# Binder design against a NifU C-terminal domain protein

The target is a NIF system FeS cluster assembly NifU C-terminal domain-containing protein from the Parcubacteria group, possibly one domain of it.

Target sequence: MQKNKSTNKNIIDQIKKEIDKLRPFIQEDGGDVEFVSFDKKTGTVEVELMGHCVGCPLSTITLKQGLEKNLQQAVPEVKEVIAI

Starting 93-residue minibinder: SVSAEIREDHIVFRDEDSGEVFRVYLQDDGSLRVEVRGRTVRLSAEDSIVRPMHALLREIMENNPPGSEMPAGTALILAIVLRRRVMAALARQ

Computed backbone of the complex, before any changes:
Amino acid sequence: MQKNKSTNKNIIDQIKKEIDKLRPFIQEDGGDVEFVSFDKKTGTVEVELMGHCVGCPLSTITLKQGLEKNLQQAVPEVKEVIAI
Amino acid sequence: SVSAEIREDHIVFRDEDSGEVFRVYLQDDGSLRVEVRGRTVRLSAEDSIVRPMHALLREIMENNPPGSEMPAGTALILAIVLRRRVMAALARQ
């Protein structure tokens, strides 16, 4: 039975949980990530990517793409991730 | 790109471009044993990212049946961090 009564808060909590699982590894690379917002209508998650990853393997582009794929799989309501 | 397949007692990370394979075994003391290039290294639980990685991999293995694949974004991020540790450990042998 599908839970179609997921509130915006429940979806946001789920998004935050998925991001938090990866934060230690992002922080190890010298960066960080913070959830900013979720627009349920568009399916868009906004995150802030922080720190200096110049010359590191986990570039801003790679990290944004990895977070997007991870969230799309884990949270059906998520369609894309944008970094601000 | 990187893929990671869940097995009954380890995780298989594969670099799809080079074909290189890391087999990661969770140890009871919180360390990780990694088989790569026909060699074996141990990543100490005292390393800053080893305990968090051990915990995340345990959760993934407990919640996903053998033969499942890890989400690609997670596999990529973990592989990058893991590879740095493994290469350092191999250099010490």
């Amino acid at each position: 039975m599908q839970k179609n009564k997921s509130t915006n808060k429940n979806i946001i909590d789920q998004i935050k949980k998925e991001i938090d699982k990866l934060r230690p590894f992002i922080q190890e690379d010298g960066g960080d990530v913070e959830f900013v917002s979720f627009d349920k209508k568009t399916g868009t998650v906004e995150v802030e990517l922080m720190g200096h990853c110049v010359g590191c393997p986990l570039s801003t582009i790679t990290l944004k793409q990895g977070l997007e794929k991870n969230l799309q799989q884990a949270v059906p309501e998520v369609k894309e991730v944008i970094a601000i | 790109s990187v893929s990671a397949e869940i097995r009954e007692d380890h995780i298989v990370f594969r670099d799809e471009d080079s074909g290189e394979v890391f087999r990661v075994y969770l140890q009871d003391d919180g360390s990780l044993r990694v088989e790569v290039r026909g060699r074996t290294v141990r990543l100490s639980a005292e390393d800053s990212i080893v305990r968090p990685m051990h915990a995340l991999l345990r959760e993934i293995m407990e919640n996903n049946p053998p033969g499942s694949e890890m989400p690609a974004g997670t596999a990529l991020i973990l592989a990058i961090v893991l590879r740095r540790r493994v290469m350092a450990a191999l250099a010490r042998q």

The target's site spans helical residues from K21 to D29 and from T62 to Q73, plus loop residues P57 and L58. Residues below are the binder's unless labelled as the target's. All structures and effects on binding are computed, not measured. Each step modifies the parent, the best design so far.

## Step 1: A to P at position 45, A to Y at position 79

Q: What does replacing these loop and helix 2 alanines do?

A: Predicted binding stays about level, and the parent is kept. Neither position contacts the target steadily, before or after.

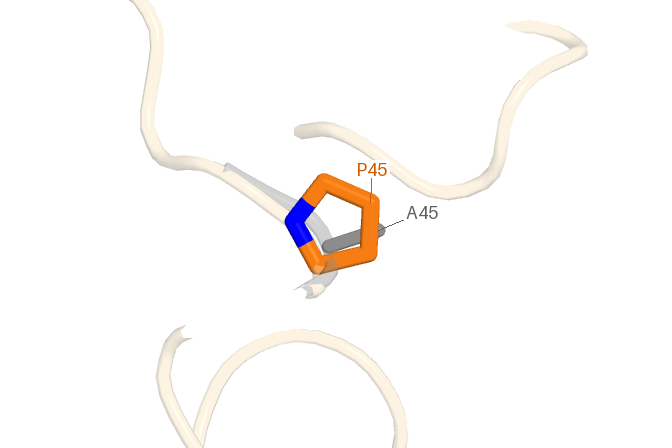
A to P at position 45, old binder overlaid on the new pose: old side chain gray, new orange, and no target residue (otherwise blue) in range. In every panel, a dashed line is a polar contact in that particular model; the text counts only contacts that most of the models share.

## Step 2: I to M at position 80, R to D at position 85

Q: How does this helix 2 pair fare?

A: It is predicted to diminish binding greatly. I80 has no steady contact, while R85 forms a salt bridge with target E28. Aspartate might repel that glutamate, but the variant cannot be placed reliably.

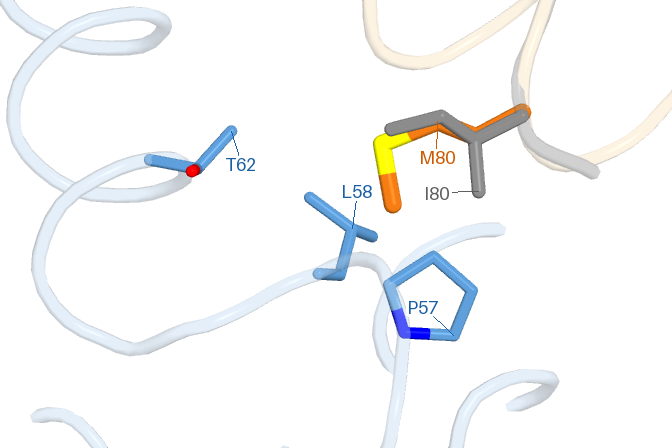
I to M at position 80, overlaid on the parent's pose beside target P57, L58 and T62.

## Step 3: R to N at position 37, T to I at position 74

Q: What follows when a loop loses a charge and helix 2 a hydroxyl?

A: Predicted binding is essentially unchanged, so the parent stays. Position 37 makes no steady contact either way. T74 touches target L22 and hydrogen-bonds to target N70; isoleucine only rests against the latter. A new contact between P52 and target P24 may compensate.

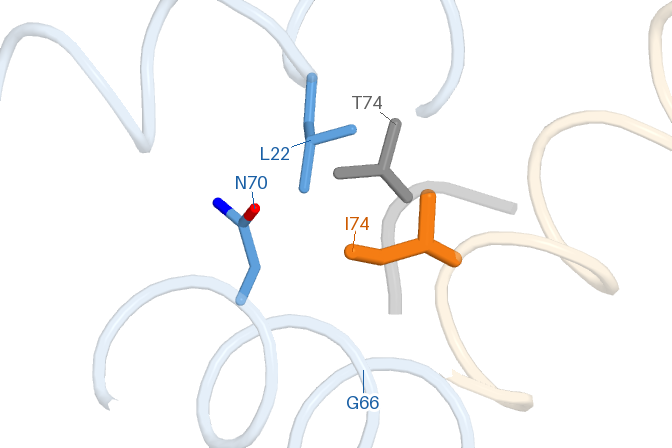
T to I at position 74, with target L22, G66 and N70.

## Step 4: E to R at position 59, L to M at position 78

Q: What about a charge reversal in helix 1 and methionine in helix 2?

A: Together they are predicted to diminish binding, leaving the pose uncertain. In the parent, E59 pairs with target K21 and L78 lies against target F25. Arginine would plausibly turn that charge attraction into repulsion.

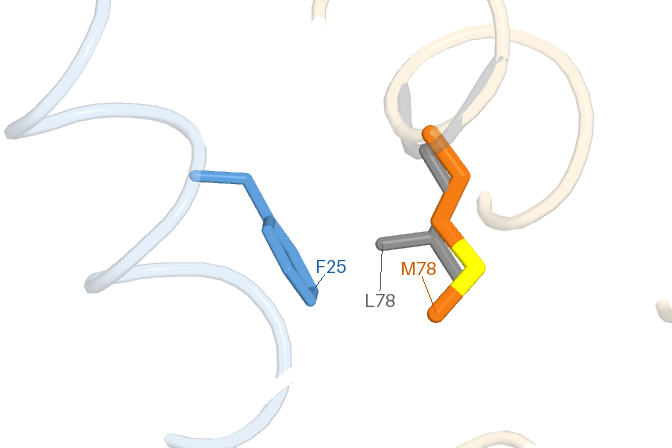
L to M at position 78, with target F25.

## Step 5: P to A at position 52, L to E at position 56

Q: How does helix 1 respond to these substitutions?

A: Binding is predicted to diminish. P52 and L56 both cover target F25, with L56 also reaching target K21. No dependable pose emerges; a smaller side chain and a charged one probably shelter the aromatic ring poorly.

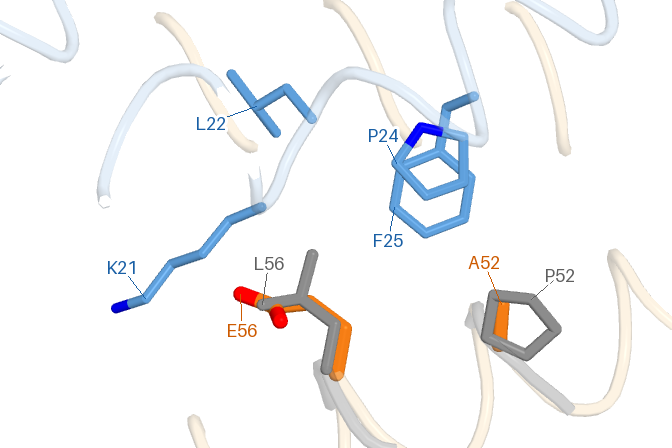
P to A at position 52 and L to E at position 56, with target K21, L22, P24 and F25.

## Step 6: I to V at position 49, E to I at position 59

Q: What do these branched residues do in helix 1?

A: They are predicted to diminish binding sharply, with no clear pose. Valine shortens a side chain that meets target E28, and isoleucine cannot keep the salt bridge to target K21. Either loss could matter.

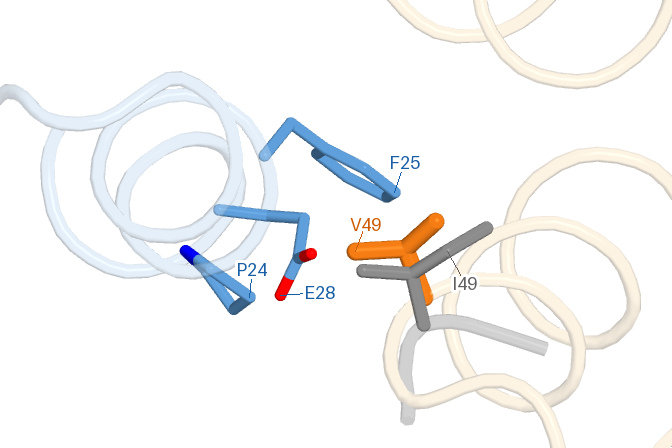
I to V at position 49, with target P24, F25 and E28.

## Step 7: L to N at position 56, L to K at position 78

Q: What if a leucine in each helix turns polar?

A: This is predicted to diminish binding severely. Both leucines contact target F25, so losing their nonpolar cover may explain why the variant finds no convincing pose.

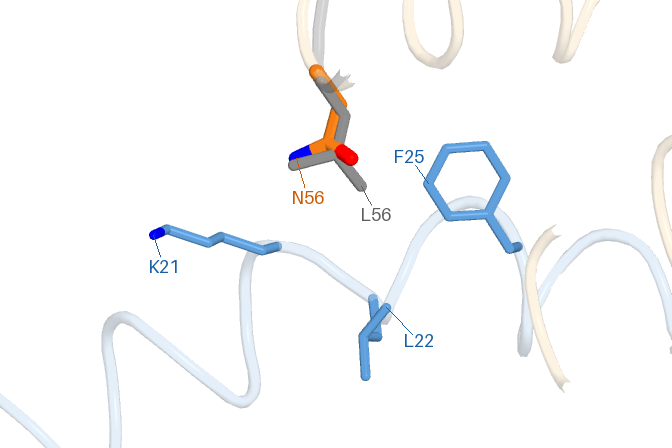
L to N at position 56, overlaid on the parent's pose beside target K21, L22 and F25.

## Step 8: S to K at position 48, R to I at position 85

Q: What comes of a loop lysine and a helix 2 isoleucine?

A: The pair is predicted to boost binding and is carried forward. S48's hydrogen bond and R85's salt bridge to target E28 both disappear: K48 only grazes that residue, and I85 has no steady partner. These contacts do not explain the gain.

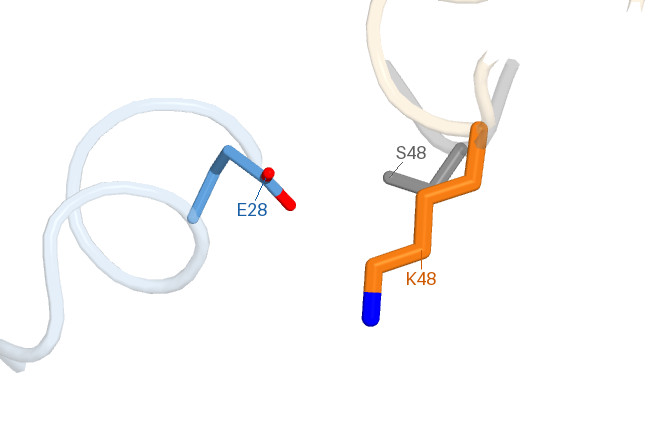
S to K at position 48, with target E28.

## Step 9: I to H at position 49, I to F at position 77

Q: What happens when rings replace an isoleucine in each helix?

A: Binding is predicted to diminish greatly. In the new parent, I49 nestles against target P24, F25 and E28, and I77 against target L58 and G66. Rigid rings may fit poorly there, though the pose is unresolved.

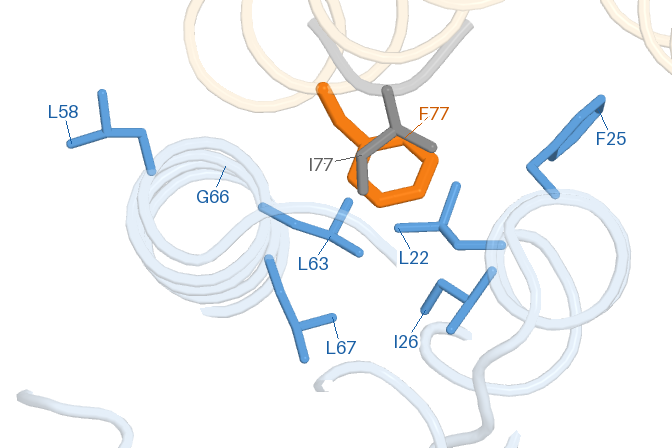
I to F at position 77, with target residues including F25, L58 and G66.

## Step 10: L to I at position 76, L to R at position 78

Q: How does replacing two helix 2 leucines turn out?

A: It is predicted to diminish binding steeply, without a trustworthy pose. L76 touches target T62, and L78 target F25. Charge beside that ring may be costly, as may the altered branching at position 76.

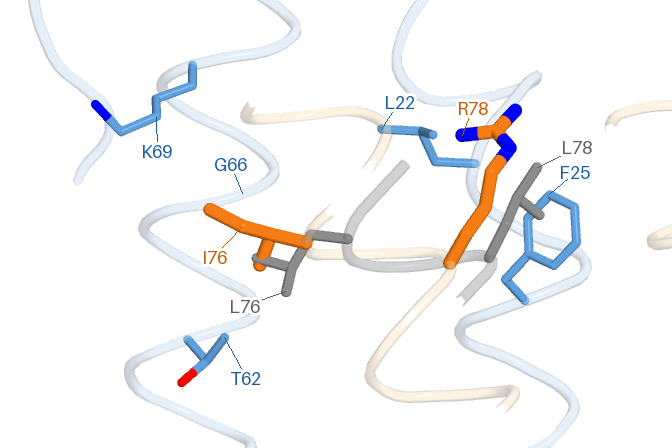
L to I at position 76 and L to R at position 78, with target residues including F25 and T62.

## Step 11: K to S at position 48, I to M at position 80

Q: What if the loop serine returns alongside a helix 2 methionine?

A: The combination is predicted to diminish binding. Position 48 still just brushes target E28. Position 80 trades target P57 and L58 for target D29, T62 and L63. L76 shifts from target T62 to K69, and T74 loses target L22, suggesting less favorable packing.

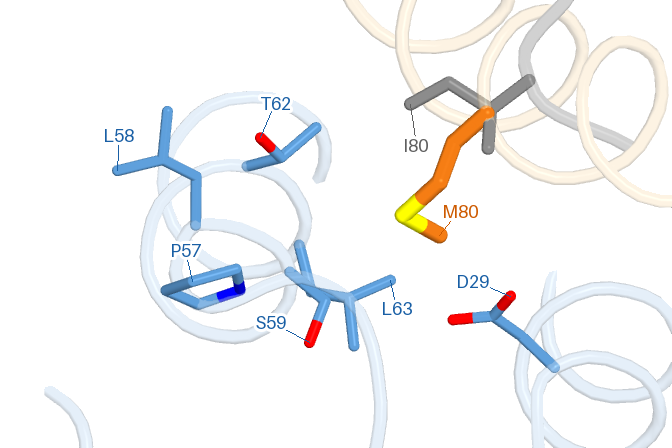
I to M at position 80, with target residues including D29, P57, L58 and T62.

## Step 12: A to N at position 72, I to F at position 77

Q: How do these larger residues affect helix 2?

A: They are predicted to diminish binding drastically, and the binder's placement becomes doubtful. A72 only skims target K69, N70 and Q73. Phenylalanine may crowd the space I77 occupies by target L58 and G66.

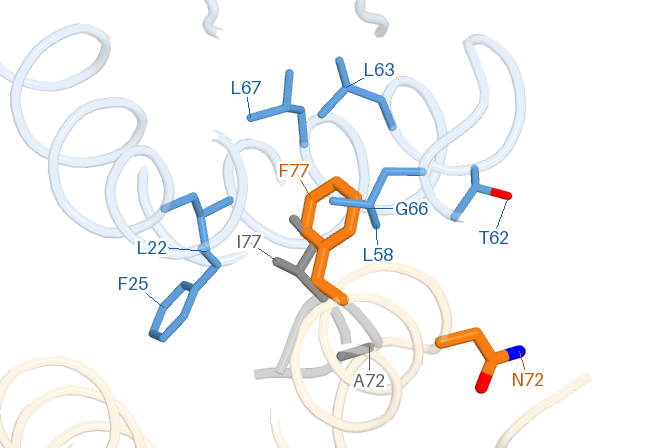
A to N at position 72 and I to F at position 77, with target residues including L58 and G66.

## Step 13: G to S at position 73, I to M at position 77

Q: And serine with methionine in the same helix?

A: Here too, binding is predicted to diminish greatly, with no settled pose. G73's backbone hydrogen-bonds to target N70. A polar side chain might disturb that area, or methionine might fit target L58 less snugly than isoleucine.

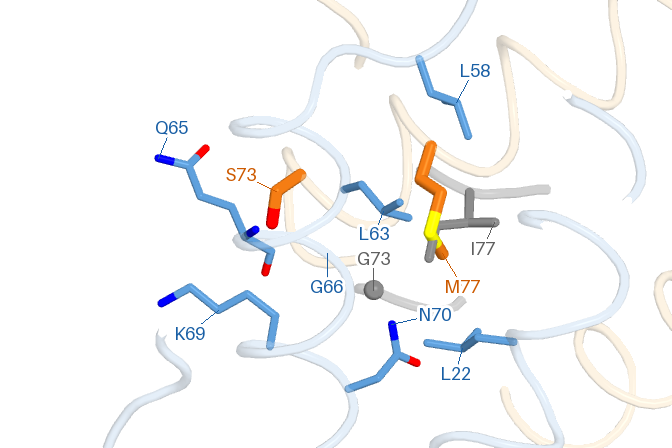
G to S at position 73 and I to M at position 77, with target residues including L58, G66 and N70.

## Step 14: L to W at position 56, V to I at position 81

Q: What does extra nonpolar bulk on both helices do?

A: It is predicted to diminish binding. Both positions keep target F25, while W56 adds target K21 and L22, and I81 adds target L58. Despite further new contacts, T74 loses target L22 and L78 loses target F25, so the bulk may displace useful packing.

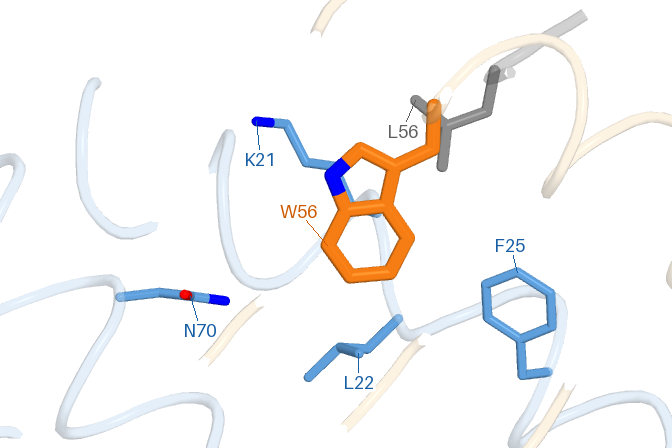
L to W at position 56, with target K21, L22, F25 and N70.

## Step 15: K to R at position 48, I to W at position 80

Q: What results from a loop arginine and a helix 2 tryptophan?

A: These substitutions are predicted to diminish binding. R48 meets target E28 more fully, and L76 gains target Q65. However, W80 leaves target P57 and L58 for target D29, S59 and T62, polar partners that may suit it less.

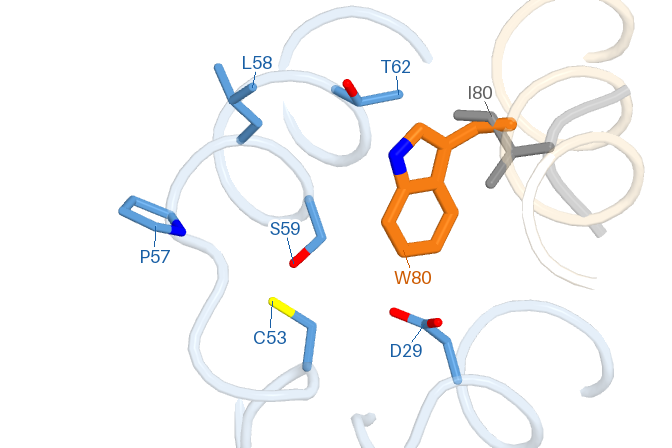
I to W at position 80, with target residues including D29, P57, S59 and T62.

## Step 16: I to N at position 49, R to Y at position 84

Q: How do asparagine in helix 1 and tyrosine in helix 2 fare?

A: They are predicted to diminish binding severely, yielding no reliable pose. Likely costs are I49's nonpolar contact around target P24 and F25, and R84's salt bridge to target D29.

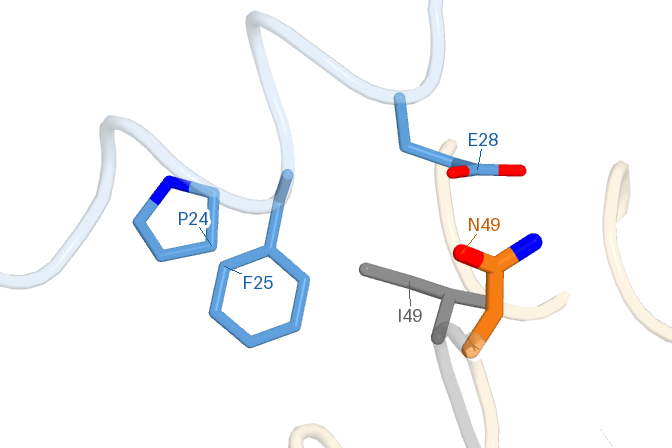
I to N at position 49, overlaid on the parent's pose beside target P24, F25 and E28.

## Step 17: R to N at position 37, G to L at position 73

Q: What if the loop asparagine accompanies a helix 2 leucine?

A: This is predicted to boost binding greatly, and both are carried forward. Position 37 still has no steady contact. Where G73 offers a backbone hydrogen bond to target N70, L73 settles among target L22, L63, G66 and L67. I77 gains target F25 and I26, and L76 moves from target T62 to P57. Filling a leucine-lined hollow is a plausible explanation, although L73 is never tested alone.

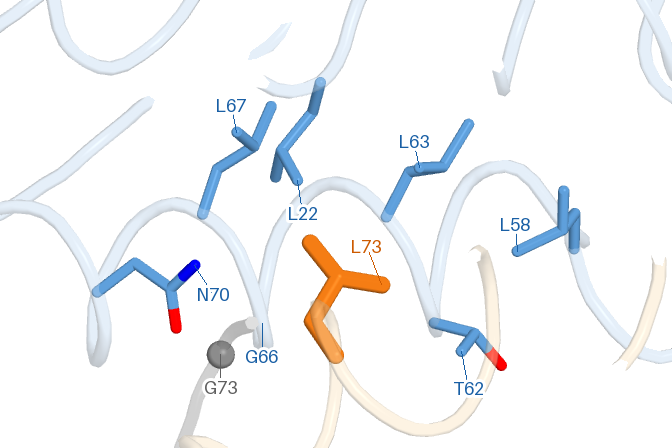
G to L at position 73, with target residues including L22, L63, G66 and L67.

## Step 18: P to Y at position 52, I to D at position 77

Q: What do tyrosine in helix 1 and aspartate in helix 2 bring?

A: Binding is predicted to diminish sharply, and no credible pose remains. P52 rests on target F25, while I77 sits among target L22, F25, I26 and L58. Burying a charge there is probably costly, and tyrosine may add crowding.

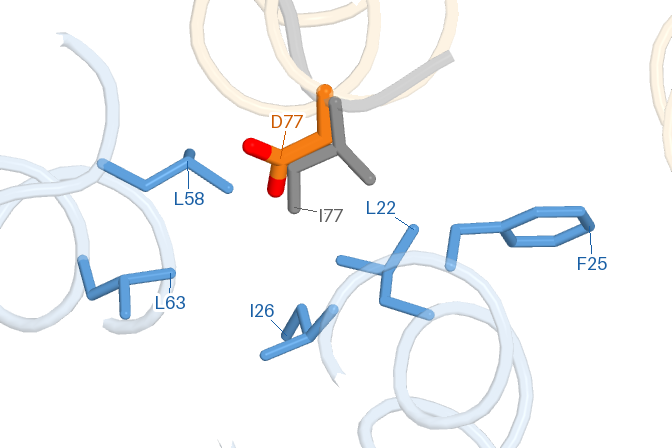
I to D at position 77, overlaid on the parent's pose beside target L22, F25, I26, L58 and L63.

## The resulting design

The best design comes from step 17. It carries N37, K48, L73 and I85, which together are predicted to boost binding far above the start.

Final sequence: SVSAEIREDHIVFRDEDSGEVFRVYLQDDGSLRVEVNGRTVRLSAEDKIVRPMHALLREIMENNPPGSEMPALTALILAIVLRRIVMAALARQ

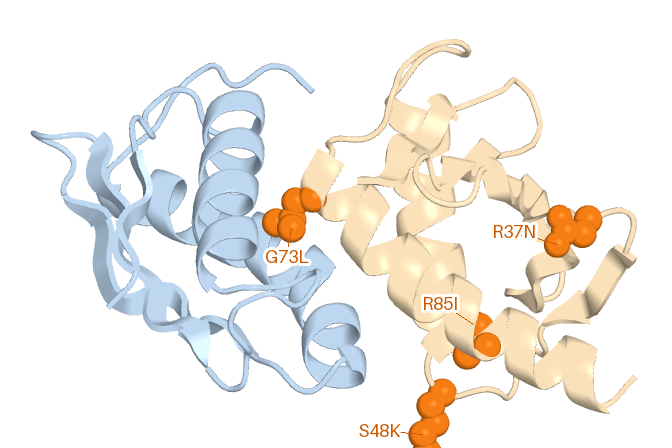
The final complex, target pale blue and binder pale orange, with substituted side chains as orange spheres.

## What this target wants

The predictions favor a nonpolar core. Leucine at position 73 reaches target L22, L63 and L67, and isoleucine at 77 spans target L22, F25, I26 and L58. I49, P52, M53, L56, L78 and V81 surround target F25, while L76 meets target P57.

Around that core, the favored design keeps complementary polar partners: E59 for target K21, T74 for target N70 (apparently replaceable), and R84, now paired with target E28.

Because substitutions come in pairs, individual effects remain inferences. Still, the predictions argue against polar or charged residues at positions 49, 56, 77 and 78, phenylalanine or methionine at 77, tryptophan at 56 or 80, methionine at 80, and like charges facing target K21 or E28.